Client: The target is a DUF488 domain-containing protein: MFKIKRVYDTPSKDDGFRVLVDRIWPRGLSKETARIDLWLREIAPSAGLRKWFGHDPAKWPTFKTRYEKELDSKSALIEELLTLEKNYGIVTLVYGARDTEHNNAVVLKEYLETRKKGRSLNNCSSH

The starting antibody Fv, numbered sequentially along each chain, is: VH: QVQLQQSGTELMRPGASVKISCKAFGYSLRSEDINWMKQRPGQGLDWIGYIQPFIGYTTNNRKFKGKATLTVDRSSSTAYMELSSLTSEDSAVYYCAREEFPGGEGFYWGQGTLVTVSA VL: DIVLTQSPTYLAVSLGQRATISCRASESLIDSDDNELHWYQQKPGQPPKLLIYREDKLKSGIPARFSGSGSRTDFTLTINPVETDDVATYYCQQDYSTPITFGSGTKLEIK

In silico complex, binder last:
Amino acid sequence: MFKIKRVYDTPSKDDGFRVLVDRIWPRGLSKETARIDLWLREIAPSAGLRKWFGHDPAKWPTFKTRYEKELDSKSALIEELLTLEKNYGIVTLVYGARDTEHNNAVVLKEYLETRKKGRSLNNCSSH
Amino acid sequence: QVQLQQSGTELMRPGASVKISCKAFGYSLRSEDINWMKQRPGQGLDWIGYIQPFIGYTTNNRKFKGKATLTVDRSSSTAYMELSSLTSEDSAVYYCAREEFPGGEGFYWGQGTLVTVSA
Amino acid sequence: DIVLTQSPTYLAVSLGQRATISCRASESLIDSDDNELHWYQQKPGQPPKLLIYREDKLKSGIPARFSGSGSRTDFTLTINPVETDDVATYYCQQDYSTPITFGSGTKLEIK
Repeated sequence: MFKIKRVYDTPSKDDGFRVLVDRIWPRGLSKETARIDLWLREIAPSAGLRKWFGHDPAKWPTFKTRYEKELDSKSALIEELLTLEKNYGIVTLVYGARDTEHNNAVVLKEYLETRKKGRSLNNCSSH
Repeated sequence: QVQLQQSGTELMRPGASVKISCKAFGYSLRSEDINWMKQRPGQGLDWIGYIQPFIGYTTNNRKFKGKATLTVDRSSSTAYMELSSLTSEDSAVYYCAREEFPGGEGFYWGQGTLVTVSA
Repeated sequence: DIVLTQSPTYLAVSLGQRATISCRASESLIDSDDNELHWYQQKPGQPPKLLIYREDKLKSGIPARFSGSGSRTDFTLTINPVETDDVATYYCQQDYSTPITFGSGTKLEIK
């Protein structure tokens, strides 16, 4: 199961394995306070895309499409995240953005769920 | 006490391969990326790449694609960099580094490993 | 790749005076009000030592006579007053994006 949670919200045991999916470490948080199990900065949107987006909701549909395209080239990281979910049961994608609906973690969660579904179908179809 | 200890000087011939170690003391390699840098004498610093120790994921600078291979042995808390097909251009000091606490940017560096490639 | 241009390449300063070292980035390094630029000191035969992180934040244990300033693309390391222990090469570094890049360095000497 993949969840998303803002890094500034209180960590919970229900979060499972906590993965920070931002390029930049959250301001004012120590490793101990943030309770991050893995900082996977290379899964984050590119610097150019992040700068262009600037968390502007009007740019959301284009940001989503462009970030999904970036993730298409990061299949090794996607497979690692799927393996972590399989091993730990719950993986929470942790993000810093204030907008809880229009951020990279929302896109990444959807992307992972689609690939998880496709991975399961491929295994069944192969046999 | 030293937190990152690198292996000693390597005197190599062209065409050989060399593997440099970077051992962590006082903590286990887990969440912090291990970065590698190259510095030729009297010159600036080039970032080679990093490895995420928990999952083994690597990112290399394209300048070093096919040149440097990064690995980690978590049981010994040791990161490795292997340089292949050595030439005189590979003669340099190589550093491993991890991020400084708290959760901040910037690196804490190992002492460096001198690699000299000569015929 | 983000290019960091340091100036001057070489700087001679009298003891007790102010040293100013510039670093200019080929693109903005700001993310969420923080600039992802760091400053290091390197003495011969030693690894670089972190002085300033995220543009203006003084690393614990570094003397307050070191300071950083700037924004987006233009950054400054200031040493005031300069002491004999400050003879070294200084580098800026960004990790806003990969590849991580360094400035070419500024060598500080006492005149």

Consultant: The structures and binding effects that follow are plausible, but they are computed, not measured.

Client: Heavy-chain Tyr57 rests against target Glu42 and Leu77. True or false: Tyr57Trp changes predicted binding very little.

Consultant: True. Tryptophan keeps Leu77 and trades Glu42 for target Ala76, so one aromatic ring apparently substitutes for another. The starting design remains the reference.

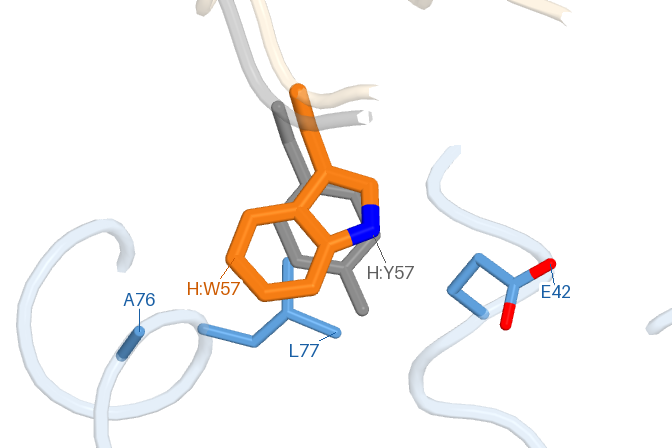
Heavy-chain Tyr57Trp, with the old side chain gray, the new one orange, and target Glu42, Ala76 and Leu77 blue. Each close-up shows one of several predicted models, with close polar atoms joined by dashes; only those that persist from model to model count as bonds in the text.

Client: Heavy-chain Ser31 grazes target Asp37, and heavy-chain Gln52 contacts target Leu38. Do Ser31Asn+Gln52Tyr and the reference bind about equally?

Consultant: No, the mutant is predicted to bind worse. Both new residues hydrogen-bond to the target backbone, but Tyr52 leaves Leu38 for Leu40 and Glu42, and heavy-chain Arg30 loses its salt bridge to Asp37. Neither mutation can be blamed alone.

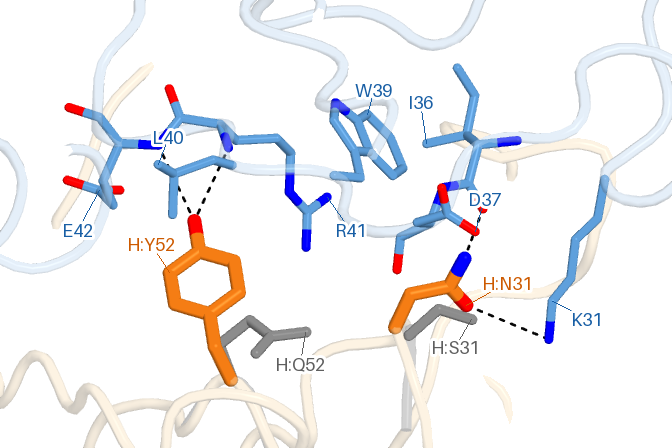
Heavy-chain Ser31Asn+Gln52Tyr with target Asp37, Leu40, Arg41 and Glu42.

Client: Heavy-chain Tyr50 touches and hydrogen-bonds to target Glu42. In what direction, if any, would Tyr50Arg move binding?

Consultant: Upward, by prediction, making this the new reference. Arginine forms a salt bridge with Glu42, although it lies against the like-charged target Arg41. Heavy-chain Thr59 gains a hydrogen bond to Glu42, and light-chain Asp31 a salt bridge to target Arg23. The benefit may be spread across these contacts.

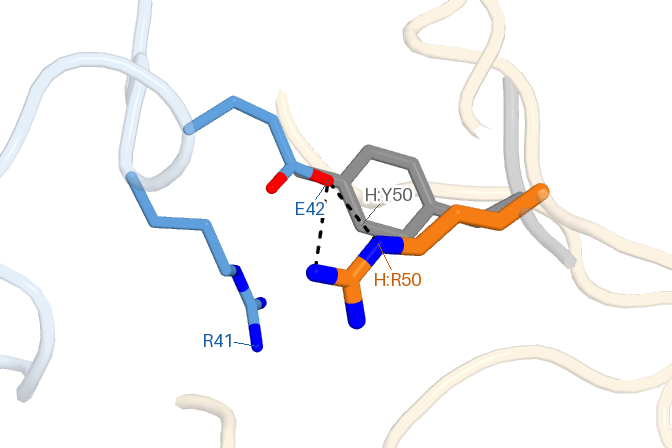
Heavy-chain Tyr50Arg with target Arg41 and Glu42.

Client: Describe how Tyr57Ser binds, replacing the heavy-chain ring that lies on target Glu42 and Leu77.

Consultant: It is expected to bind more weakly than the reference. Serine scarcely reaches Leu77 and is probably too small to cover this surface.

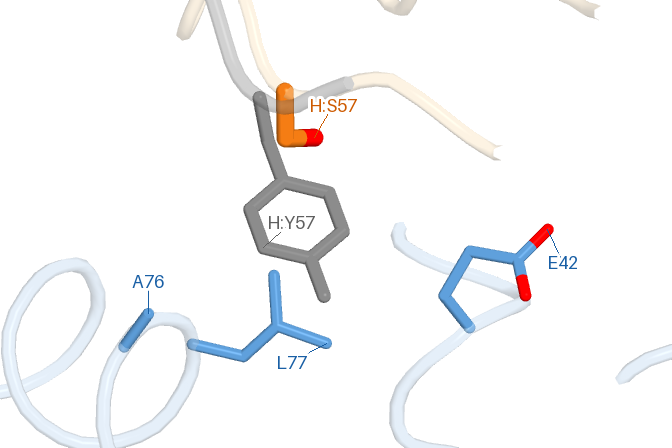
Heavy-chain Tyr57Ser with target Glu42, Ala76 and Leu77.

Client: Heavy-chain Ile55 contacts target Glu80, and heavy-chain Phe101 contacts target Lys31. Does Ile55Phe+Phe101Val retain, exceed or fall short of the reference's binding?

Consultant: It retains it in the model. Phe55 adds target Leu38 and Leu40, and Val101 adds target Trp25, while heavy-chain Gln52 loses Leu38. Gains and losses may cancel, so the reference stands.

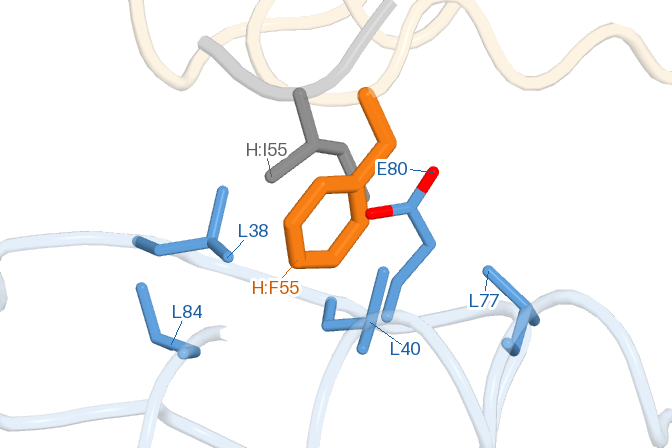
Heavy-chain Ile55Phe with target Leu38, Leu40 and Glu80.

Client: In this reference, heavy-chain Arg30 only brushes target Asp37. True or false: Arg30Ser makes little difference.

Consultant: True, as computed. Serine just skims target Lys31. The arginine presumably has little to lose in this pose, and it stays.

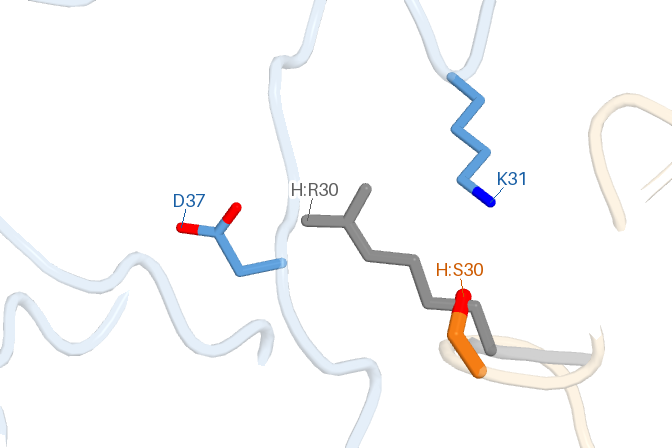
Heavy-chain Arg30Ser with target Lys31 and Asp37.

Client: Heavy-chain Asp33 forms a salt bridge with target Arg41 but sits near the like-charged Glu42. Do Asp33Tyr and the reference bind about equally?

Consultant: Yes, they are predicted to. Tyrosine lies against both residues and hydrogen-bonds to Glu42 and the Arg41 backbone, which may repay the lost bridge. The reference keeps aspartate.

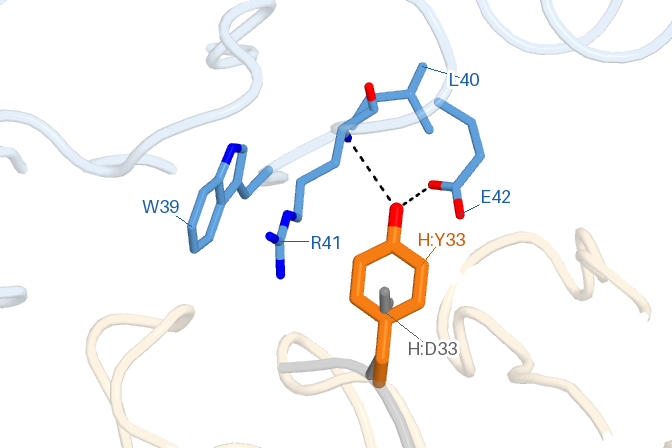
Heavy-chain Asp33Tyr with target Arg41 and Glu42.

Client: Which way, if any, would heavy-chain Tyr57Glu move binding, given the tyrosine's contacts with target Glu42 and Leu77?

Consultant: Downward, in the model. Glutamate keeps only Leu77, and light-chain Asp31 loses its bridge to target Arg23. An acid is probably a poor replacement for a ring between a leucine and another acid.

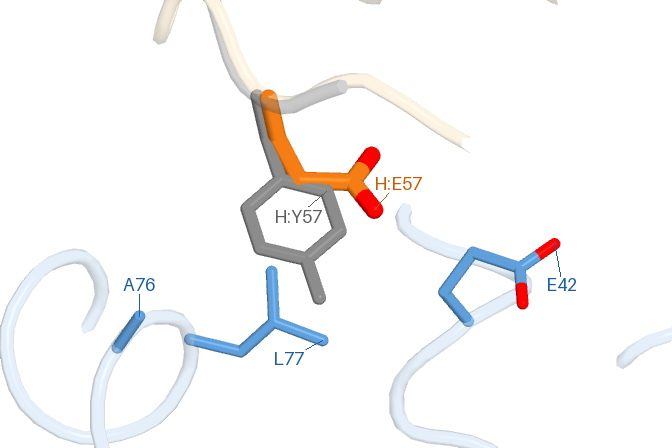
Heavy-chain Tyr57Glu with target Glu42, Ala76 and Leu77.

Client: Light-chain Ser32 has no lasting target contact. Light-chain Tyr96 touches target Ala47 and makes a backbone hydrogen bond to target Arg23. How does Ser32Asn+Tyr96Trp compare?

Consultant: It is predicted to bind much as the reference does. Asn32 grazes target Arg27 and His55, while Trp96 keeps the old contacts and adds target Lys51. These additions seem to matter little, and neither mutation is kept.

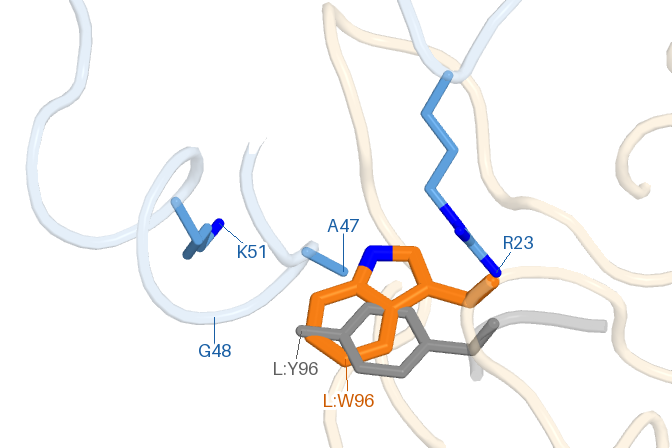
Light-chain Tyr96Trp with target Arg23, Ala47 and Lys51.

Client: Heavy-chain Arg50 pairs with target Glu42 and lies against Arg41. Does Arg50His retain, exceed or fall short of the reference's binding?

Consultant: It is expected to retain it. Histidine hydrogen-bonds to Glu42 and avoids the like-charge approach to Arg41, so the salt bridge looks dispensable. Tyrosine made that hydrogen bond too, so these contacts do not fully explain the preference. Arg50 stays.

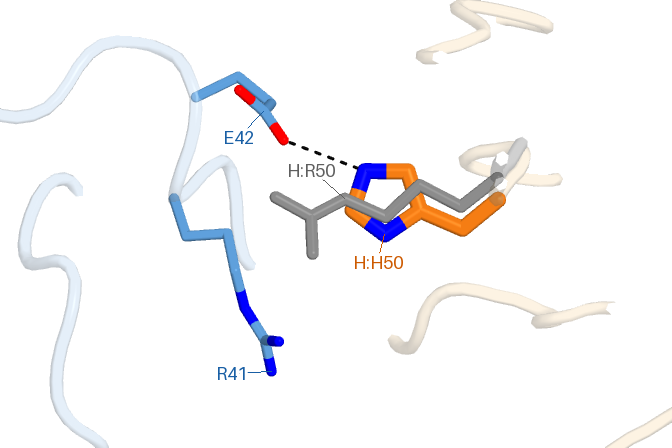
Heavy-chain Arg50His with target Arg41 and Glu42.

Client: Light-chain Tyr96 has its Ala47 contact and backbone bond to Arg23 on the target. True or false: Tyr96Arg leaves binding nearly unchanged.

Consultant: True, by prediction. Arginine keeps Ala47 and loses the hydrogen bond. The position appears tolerant, and the reference is unchanged.

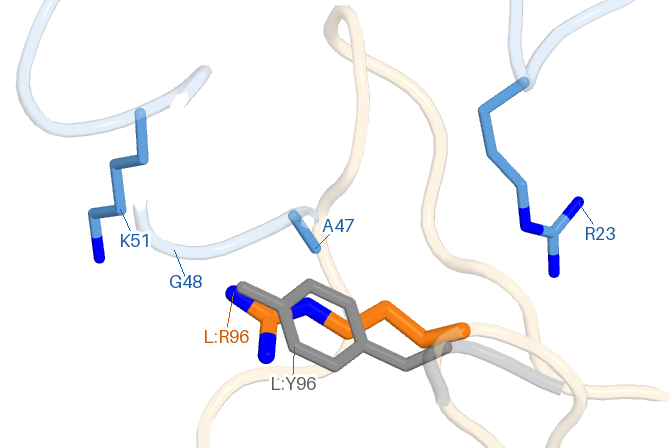
Light-chain Tyr96Arg with target Arg23, Ala47 and Lys51.

Client: Heavy-chain Gly103 hardly touches target Trp39, and Gly104 makes no steady contact. Do Gly103Ile+Gly104Met and the reference bind about equally?

Consultant: No, the mutant is predicted to bind far better and becomes the reference. Met104 settles against target Trp25, Lys31 and Trp39, while Ile103 only brushes Trp25. Heavy-chain Ser31 and Pro102 gain backbone hydrogen bonds to target Trp39 and Lys31, respectively. Covering the tryptophans probably helps, and replacing glycines may stiffen the loop, but neither mutation is tested alone.

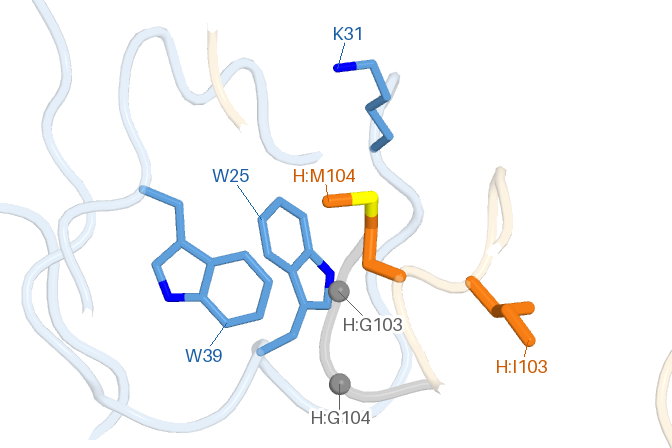
Heavy-chain Gly103Ile+Gly104Met, with the old binder laid onto the new pose, beside target Trp25, Lys31 and Trp39.

Client: Heavy-chain Asp33 still pairs with target Arg41, close to Glu42. In what direction, if any, does Asp33Tyr move binding from this reference?

Consultant: Sharply downward, as computed. Tyrosine again contacts both residues, but without the Arg41 backbone bond. Heavy-chain Arg30 and Ser31 lose their hold on target Asp37, and heavy-chain Arg50 leaves Arg41. The remodelled interface may have less room for a ring, so a once-neutral mutation needs rechecking.

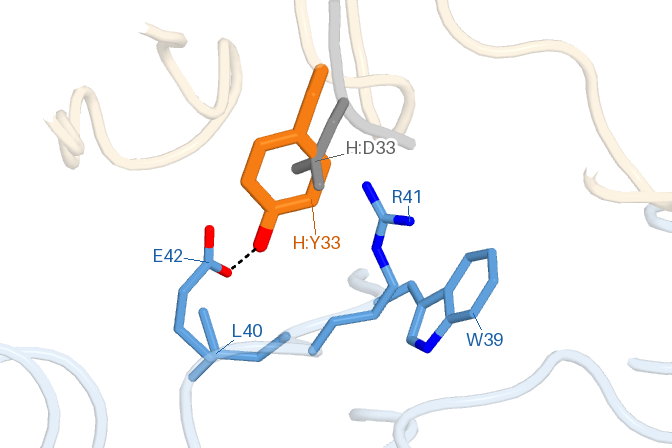
Heavy-chain Asp33Tyr with target Trp39, Arg41 and Glu42.

Client: Heavy-chain Ser31 now touches target Asp37 and hydrogen-bonds to target Lys31 and, backbone to backbone, Trp39. Describe how Ser31Tyr binds.

Consultant: Far more weakly than the reference, by prediction. Tyrosine contacts Lys31 and Asp37 but makes neither hydrogen bond. Heavy-chain Arg30 loses its Asp37 bridge, and heavy-chain Phe54 leaves target Leu84 and Tyr88. The ring is probably too bulky here.

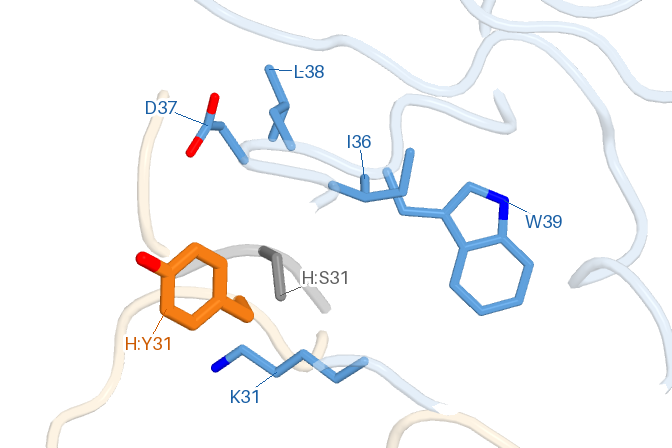
Heavy-chain Ser31Tyr with target Lys31, Asp37 and Trp39.

Client: Starting from that same serine, with its target Lys31, Asp37 and Trp39 contacts, does heavy-chain Ser31Ile retain, exceed or fall short of the reference's binding?

Consultant: It is predicted to exceed it and becomes the reference. Isoleucine nestles among target Trp25, Lys31, Ile36, Asp37 and Trp39, and heavy-chain Arg30 gains a bond to the Asp37 backbone. Serine's hydrogen bonds and the Phe54 contacts with Leu84 and Tyr88 disappear here too, so those losses alone cannot explain tyrosine's result. A compact hydrophobic side chain probably fits better.

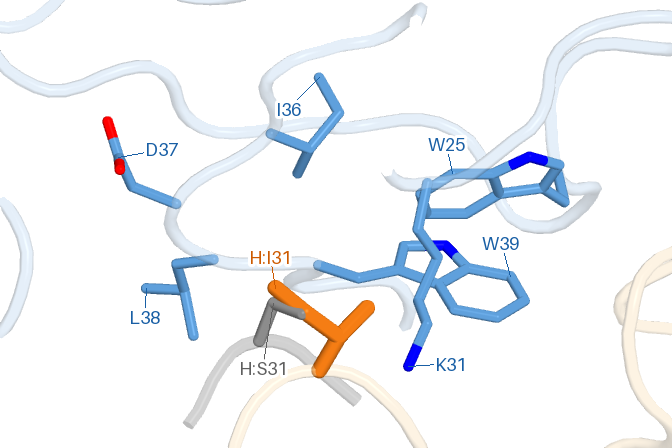
Heavy-chain Ser31Ile with target Trp25, Lys31, Ile36, Asp37 and Trp39.

Client: Which design is best overall?

Consultant: Heavy-chain Ser31Ile+Tyr50Arg+Gly103Ile+Gly104Met, predicted to bind far better than the start: VH: QVQLQQSGTELMRPGASVKISCKAFGYSLRIEDINWMKQRPGQGLDWIGRIQPFIGYTTNNRKFKGKATLTVDRSSSTAYMELSSLTSEDSAVYYCAREEFPIMEGFYWGQGTLVTVSA VL: DIVLTQSPTYLAVSLGQRATISCRASESLIDSDDNELHWYQQKPGQPPKLLIYREDKLKSGIPARFSGSGSRTDFTLTINPVETDDVATYYCQQDYSTPITFGSGTKLEIK

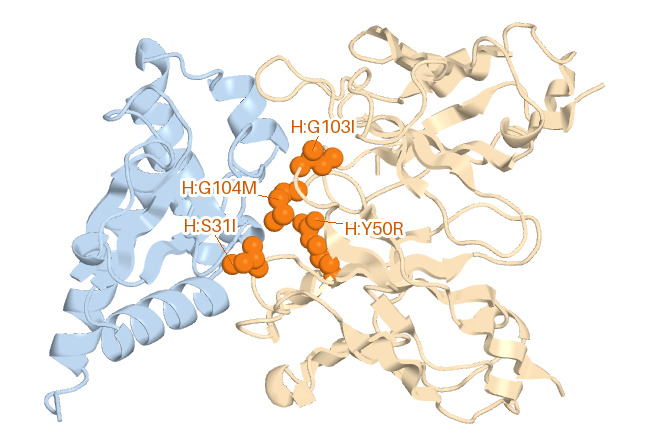
The final complex, with the target pale blue, the binder pale orange and the side chains that differ from the start as orange spheres.

Client: What does this target want from a binder?

Consultant: The predictions favor hydrophobic cover over target Trp25, Lys31 and Trp39, supplied by heavy-chain Ile31 and Met104, the latter introduced with Ile103. On the heavy chain they also favor an aromatic at 57 against target Leu77, arginine or histidine at 50 facing Glu42, and aspartate at 33 paired with Arg41.

Heavy-chain Phe54 and Ile55 cover target Leu38, while heavy-chain Glu99 and light-chain Asp31, Asp34 and Glu36 meet target arginines, though no mutant isolates their contributions. Light-chain position 96 tolerates varied large side chains.

The predictions argue against serine or glutamate at heavy-chain 57, the Ser31Asn+Gln52Tyr pair and, once Ile103 and Met104 are present, tyrosine at heavy-chain 31 or 33.